Binder substitutions against an Actinomycetes ABM domain-containing protein

This site on an ABM domain-containing protein from Actinomycetes poses a mixed chemical problem. Hydrophobic side chains lie among acidic ones and beside exposed loop backbone, so a binder must cover nonpolar surface while accommodating polar groups that water would otherwise satisfy.

Target: MAIQVTIDMNVKDGHFDDLRNWFIKNVPGTRDFEGNITVEIARNQDDPSRILFVEKWDSRQNFENYLAWRDKTGVIAELLEMLDGDITFRYHDFIGV

Starting 94-residue minibinder: NNSNSPAAKEKRRKRIKVVVNYIKLYVKIVDTEEKMKDAKKSFIGNLESLIKAAGGDQRLIKAYEKMIEILKKYDKVDDIIKALDKMYAEFAAQ

In silico complex, binder last:
């Protein structure tokens, strides 16, 4: 059964454009990865420092394989340079409505 | 250029916080000894890149080095998380 993963992160002051460029470069690789269904990325209207990923995956294992792949490629260090504060992952089952 | 200002300290705390939180989130999902070994190798590589990017900021560099030490020292998820939380609390108190 497909699952939803959400990732909430905080962009460091003055780094939104750098972060958006990082997404443009790297998110195609997410969408091409085995088991990815969709990736949508949005900016919080009330707090523009907060960025939300809403992702659908064939399974949690597919997402975890993807995360391991990202860690091995070294691009996560680049991402972390543009972030500060909190980062939160959440995993969801769809409830059929 | 006051590296001891409250603003500079808060900036460093936020930097270290996101790195610590990322490591904690990932190690919690690792469910085999082999995956943990691979995760440690990847995180150490990422931390080495962050040290290189730190621009000689010794406070950031020492924090990243301590994270590497923790990842090398402990094998169990709970021990890693506990050590990272302790390290962050000590760093944030400086």

All structures and binding effects here are computed predictions, not experimental findings. Each design makes substitutions in the running best binder, initially the starting sequence.

1. Ile29→Lys + Lys35→Thr. Ile29 rests against target Glu64, and Lys35 grazes Gln61. The pair is predicted to make the binder bind far worse. Lys29 reaches target Leu67 and hydrogen-bonds to the Glu64 backbone, Thr35 makes no lasting contact, and binder Tyr22 loses target Phe89. A long, charged side chain may fit position 29 poorly.

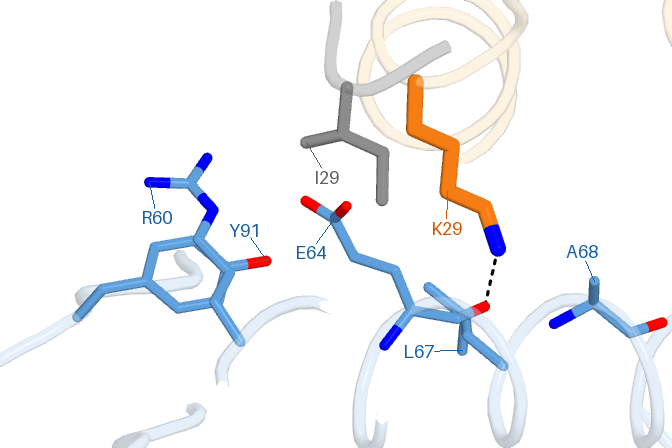
Ile29→Lys near target Glu64, Leu67 and Tyr91, with the old side chain gray, the new one orange and target residues blue. Only one of the repeated predictions is pictured each time, with dashes for its possible hydrogen bonds; a bond that most other predictions lack is treated as absent in the text.

2. Arg15→Leu + Leu50→Arg. Arg15 salt-bridges target Glu81 and hydrogen-bonds to the Leu80 and Leu83 backbone, while Leu50 covers Ala77, Leu80 and Glu81. Compared with the running best, this binder shows a large loss of predicted affinity. It cannot be placed reliably on the target, possibly because Arg50 brings charge onto a largely nonpolar patch.

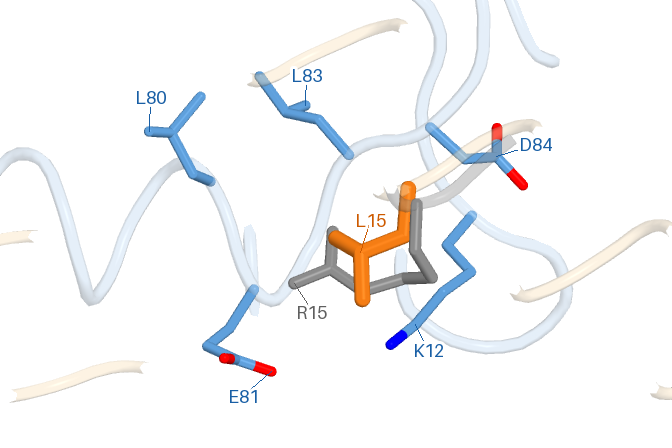
Arg15→Leu, overlaid on the earlier pose, near target Lys12, Leu80 and Glu81.

3. Leu25→Asn + Ser49→Lys. Leu25 lies against target Ile87 and Phe89, and Ser49 just reaches Ala77. For modelled binding, the pair is beneficial, and it becomes the running best. Asn25 hydrogen-bonds to the target Ile87 backbone, Lys49 settles on Ala77, and binder Asn46 gains bonds to the Asp71 and Ala77 backbone. These added contacts may explain the gain, but neither substitution is isolated.

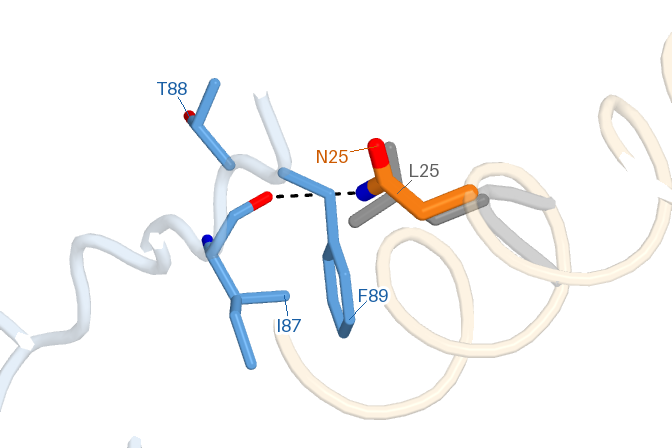
Leu25→Asn beside target Ile87, Thr88 and Phe89.

4. Asn46→His + Leu50→Lys. Asn46 bonds to the target backbone at Asp71 and Ala77, and Leu50 covers Ala77, Leu80 and Glu81. In a word, the prediction is worse. His46 bonds to the target Asp71 side chain instead. Lys50 pairs with target Glu81 while binder Arg15 loses that salt bridge and its backbone bonds, suggesting that the two cations compete.

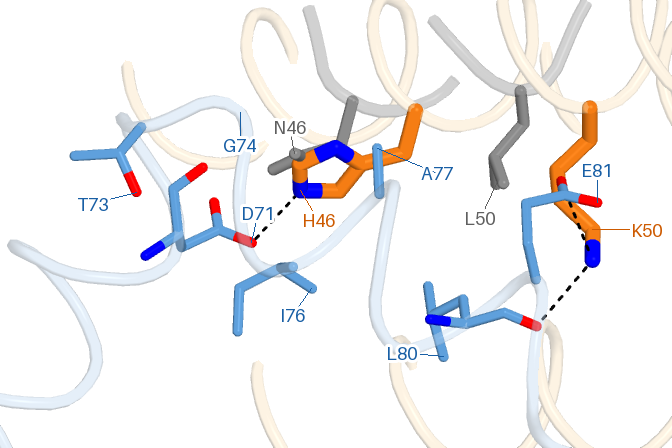
Asn46→His + Leu50→Lys near target Asp71, Ala77, Leu80 and Glu81.

5. Tyr22→Phe + Asn46→Leu. Tyr22 hydrogen-bonds to target Asp71 and sits among Leu67, Ile76, Leu80, Ile87 and Phe89, while Asn46 bonds to target backbone. The computed effect on binding, judged against the running best, is a large reduction. Both new residues make nonpolar contacts, but neither side chain can hydrogen-bond, which probably leaves the target's Asp71 region less well satisfied.

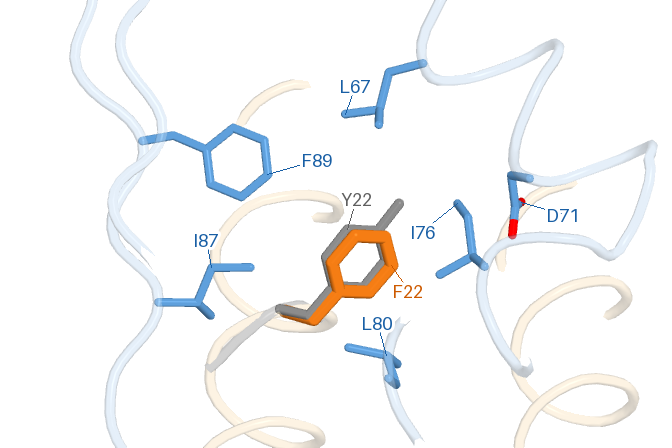
Tyr22→Phe among target Asp71, Ile76, Leu80 and Phe89.

6. Tyr22→Met + Tyr26→Asn. Tyr22 spans target Asp71 and the hydrophobic patch, while Tyr26 touches Leu67 and Asp71 and bonds to the Ala68 backbone. These substitutions are expected to make binding far worse. No dependable bound arrangement emerges, plausibly because two broad aromatic surfaces disappear together.

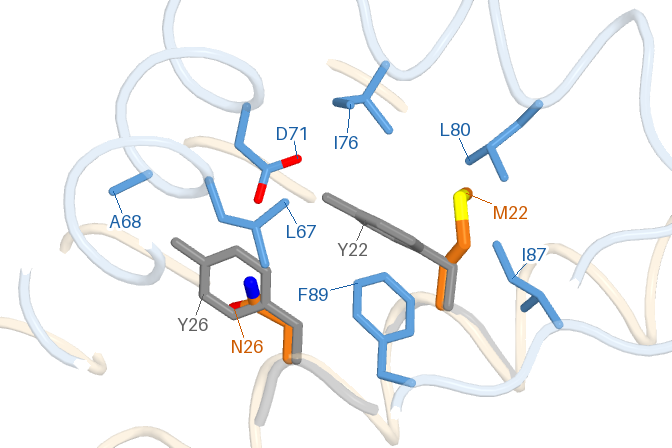
Tyr22→Met + Tyr26→Asn, overlaid on the earlier pose, near target Leu67, Ala68 and Asp71.

7. Val18→Ser + Ile29→Gln. Val18 nestles against target Leu83, Asp84 and Ile87, and Ile29 meets Glu64 and Tyr91. Relative to the running best, predicted affinity falls steeply. Ser18 and Gln29 add hydrogen bonds to target Gly85 and Tyr91, but position 18 loses Leu83 and binder Asn25 loses its Ile87 bond. The new bonds apparently cannot replace nonpolar packing.

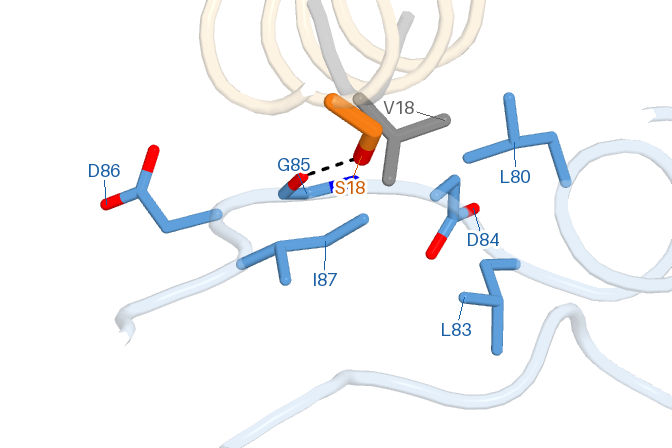
Val18→Ser beside target Leu83, Gly85 and Ile87.

8. Ile29→Tyr + Leu50→Tyr. Ile29 contacts target Glu64 and Tyr91, and Leu50 contacts Ala77, Leu80 and Glu81. For predicted binding, the pair is strongly detrimental. Tyr29 trades target Glu64 for Arg60, Tyr50 keeps the same partners, and binder Asn46 loses its backbone bonds. The bulkier rings may shift the binder's helices.

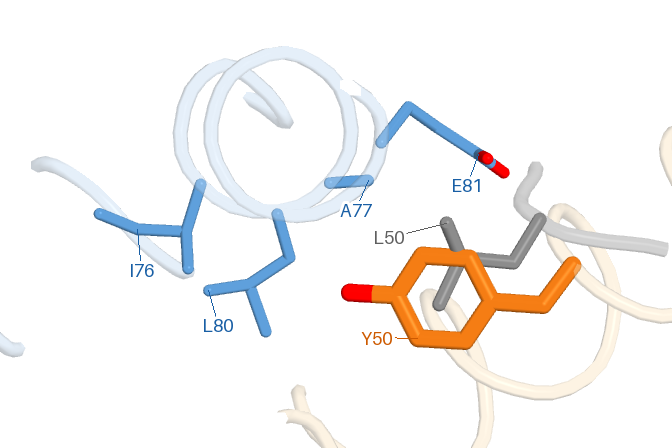
Leu50→Tyr beside target Ala77, Leu80 and Glu81.

9. Arg15→Met + Asn25→Leu. Arg15 engages target Glu81 and nearby backbone but lies near the positive Lys12, and Asn25 bonds to Ile87. The predicted result, in a word, is neutral, and the running best stands. Met15 only brushes the target, while Leu25 covers Ile87, Thr88 and Phe89. Added packing and reduced repulsion may offset the lost polar bonds.

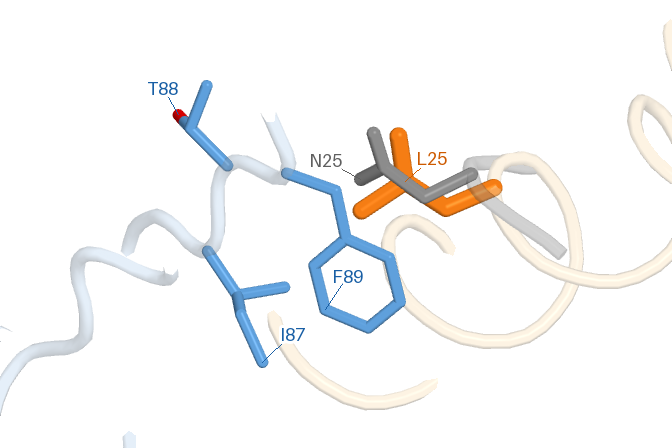
Asn25→Leu beside target Ile87, Thr88 and Phe89.

10. Lys17→Gln + Val18→Leu. Lys17 salt-bridges target Asp86, and Val18 fits against Leu83, Asp84 and Ile87. The modelled effect on binding is a large reduction. Gln17 holds target Asp86 by a hydrogen bond, Leu18 additionally reaches Leu80, and binder Tyr22 loses Leu67. Lost charge pairing or crowding at the loop could be responsible.

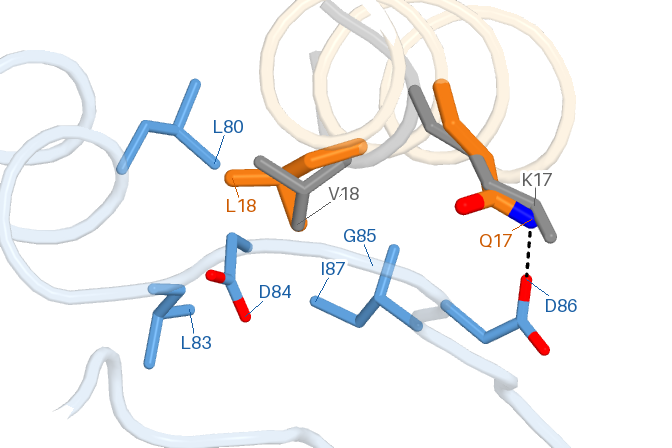
Lys17→Gln + Val18→Leu near target Leu80, Leu83, Asp86 and Ile87.

11. Lys17→Val + Ser42→Ile. Lys17 pairs with target Asp86, and Ser42 touches Asp71. The substitutions are predicted to make the binder bind worse. Ile42 adds contact with target Lys72, but the Asp86 salt bridge goes, as do the bonds from binder Asn25 and Asn46 to target backbone. The extra nonpolar contact seems insufficient compensation.

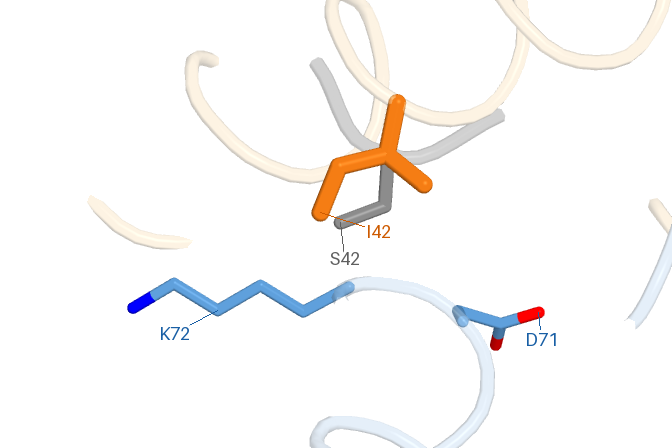
Ser42→Ile beside target Asp71 and Lys72.

12. Lys14→Tyr + Val18→Gln. Both original residues touch target Asp84 and share backbone hydrogen bonds with Gly85. Against the running best, this binder shows a large loss of computed affinity. Its placement is uncertain, so contacts cannot explain the result, though glutamine may be too long and polar for valine's niche.

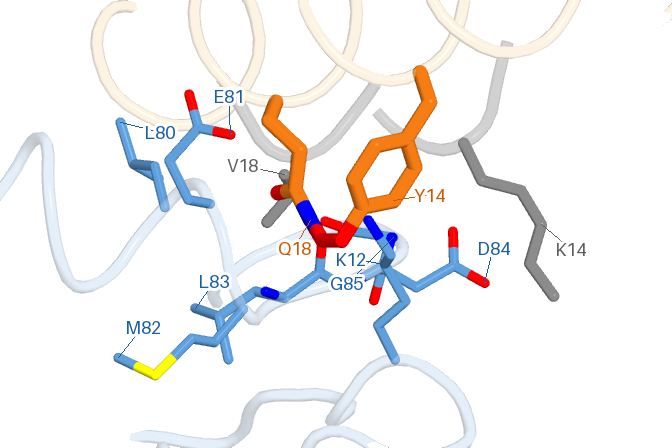
Lys14→Tyr + Val18→Gln near target Leu83, Asp84 and Gly85.

13. Ile29→Thr + Phe43→Leu. Ile29 meets target Glu64 and Tyr91, while Phe43 skims Asp71. For predicted binding, the pair is beneficial, and both substitutions are carried forward. Thr29 retains target Glu64, Leu43 sits against Asp71 and forms a backbone hydrogen bond to it, and binder Ser42 also bonds to Asp71. The smaller side chains may let the binder's second helix seat more closely, although its Tyr22 loses some hydrophobic contacts.

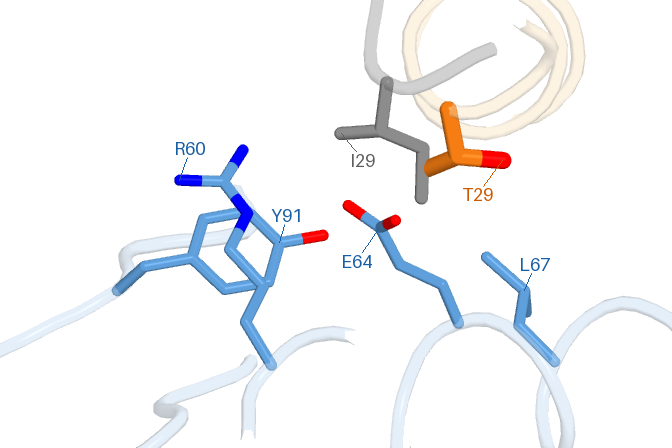
Ile29→Thr near target Glu64, Leu67 and Tyr91.

14. Tyr22→Trp + Ser42→Pro. Both original side chains hydrogen-bond to target Asp71. Summed up in a word, expected binding is worse. Trp22 reaches more of the hydrophobic patch, but neither replacement bonds to Asp71, and binder Leu43 loses its bond too. Those polar interactions appear to outweigh broader packing.

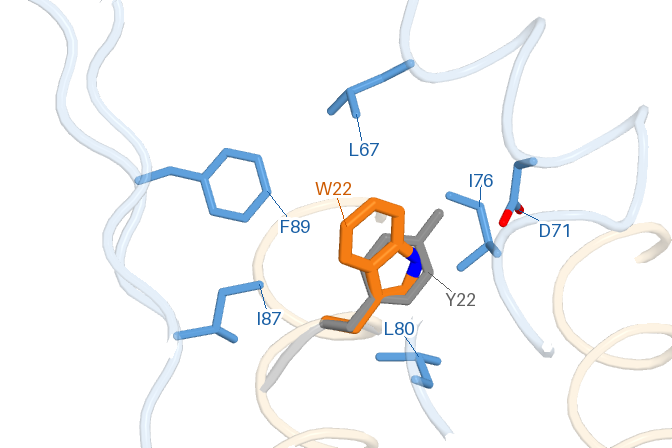
Tyr22→Trp among target Leu67, Asp71, Ile87 and Phe89.

15. Val18→Gln + Ala53→Lys. Val18 lies against target Leu83, Asp84 and Ile87, and Ala53 against Glu81. Judged against the running best, predicted binding is greatly reduced. Lys53 touches target Glu81 without a salt bridge. Gln18 bonds to the loop backbone, but both it and binder Lys14 lose backbone pairing with Gly85, suggesting a disturbed fit along the loop.

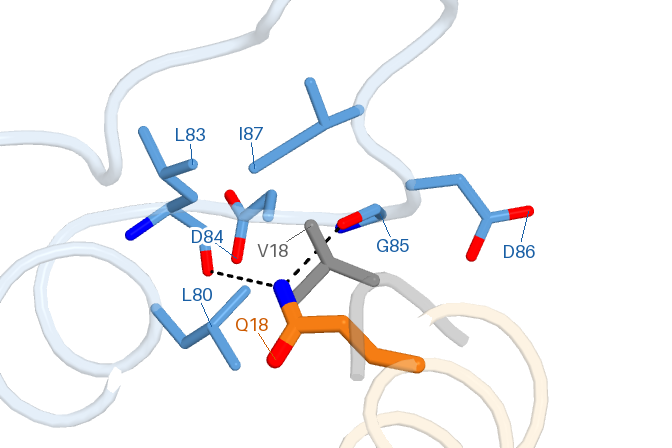
Val18→Gln near target Leu80, Leu83 and Gly85.

16. Ser42→Gln + Asn46→Tyr. Ser42 and Asn46 both hydrogen-bond to target Asp71 and touch Lys72 and Ala77, respectively. The pair makes the binder bind far worse in the model. No trustworthy pose results, perhaps because the larger side chains cannot fit around Asp71.

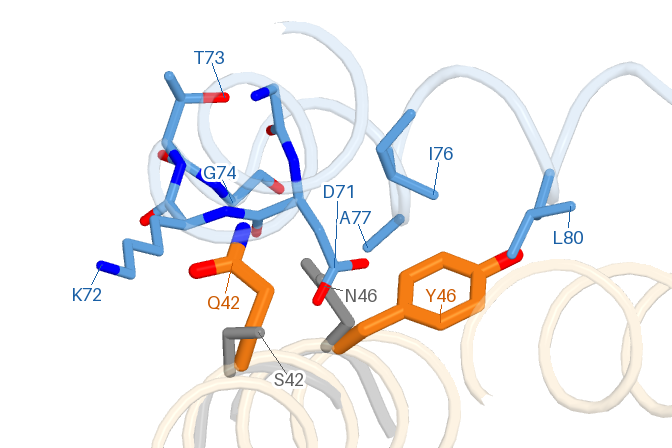
Ser42→Gln + Asn46→Tyr, overlaid on the earlier pose, near target Asp71, Lys72 and Ala77.

17. Lys14→Arg + Ala53→Ser. Lys14 salt-bridges target Asp84 and pairs with the Gly85 backbone, while Ala53 touches Glu81. Predicted affinity shows essentially no change from the running best, which is retained. Arg14 reproduces lysine's contacts and Ser53 hydrogen-bonds to target Glu81, consistent with two conservative substitutions.

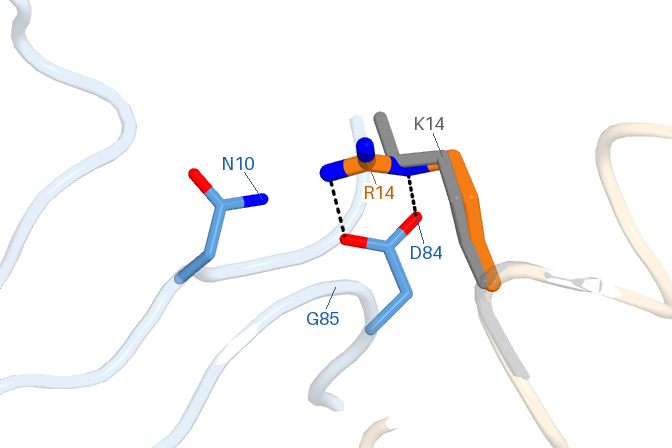
Lys14→Arg near target Asn10, Asp84 and Gly85.

18. Tyr26→Leu + Ser42→Arg. Tyr26 covers target Leu67, Ala68 and Asp71, and Ser42 bonds to Asp71. For computed binding, the pair is strongly detrimental. Leu26 scarcely reaches target Leu67. Arg42 salt-bridges Asp71, but binder Leu43 and Asn46 lose backbone-mediated bonds there. The new charge pair probably cannot make up for the lost ring and close fit.

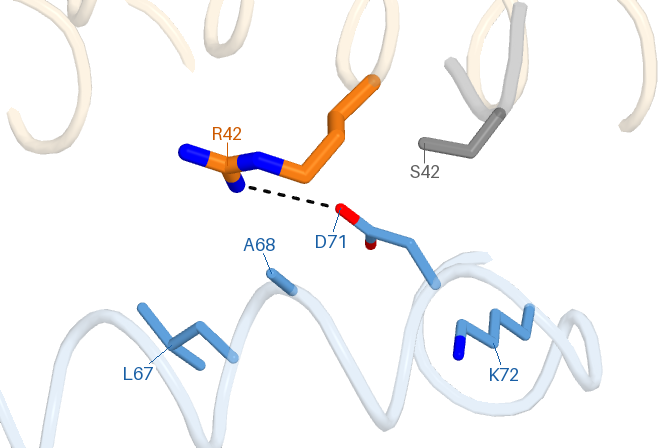
Ser42→Arg near target Ala68, Asp71 and Lys72.

The overall best is design 13, which carries Leu25→Asn + Ile29→Thr + Phe43→Leu + Ser49→Lys. Its interface is modelled with confidence, and it is predicted to bind far better than the start.

Final sequence: NNSNSPAAKEKRRKRIKVVVNYIKNYVKTVDTEEKMKDAKKSLIGNLEKLIKAAGGDQRLIKAYEKMIEILKKYDKVDDIIKALDKMYAEFAAQ

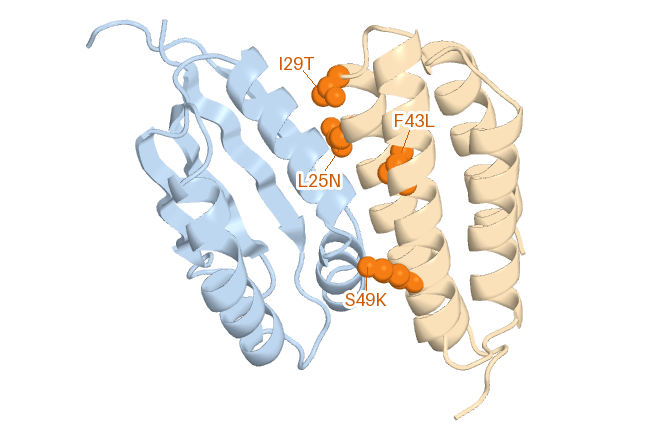
The final complex, with the target pale blue, the binder pale orange and side chains that differ from the start as orange spheres.

Because substitutions come in pairs, preferences at single positions remain inferences. The predictions favor a compact hydrogen-bonding network around target Asp71, supplied by binder Tyr22, Ser42, Asn46 and the Leu43 backbone. Around it they favor aromatic packing from Tyr22 and Tyr26, leucine at 50 over target Ala77 and Leu80, and a short, branched residue at 29. Along the target loop, they favor small, nonpolar Val18, backbone pairing with Gly85, and positive side chains at binder positions 14 and 17 facing Asp84 and Asp86.

Binder positions 15 and 25 appear more flexible, and 53 tolerates serine. The predictions disfavor enlarging positions 18, 29, 42 or 46, making 18 polar, putting charge or bulk at 50, and replacing either interface tyrosine. They also disfavor gaining a new contact at the expense of the existing bonds to target Asp71 or Gly85.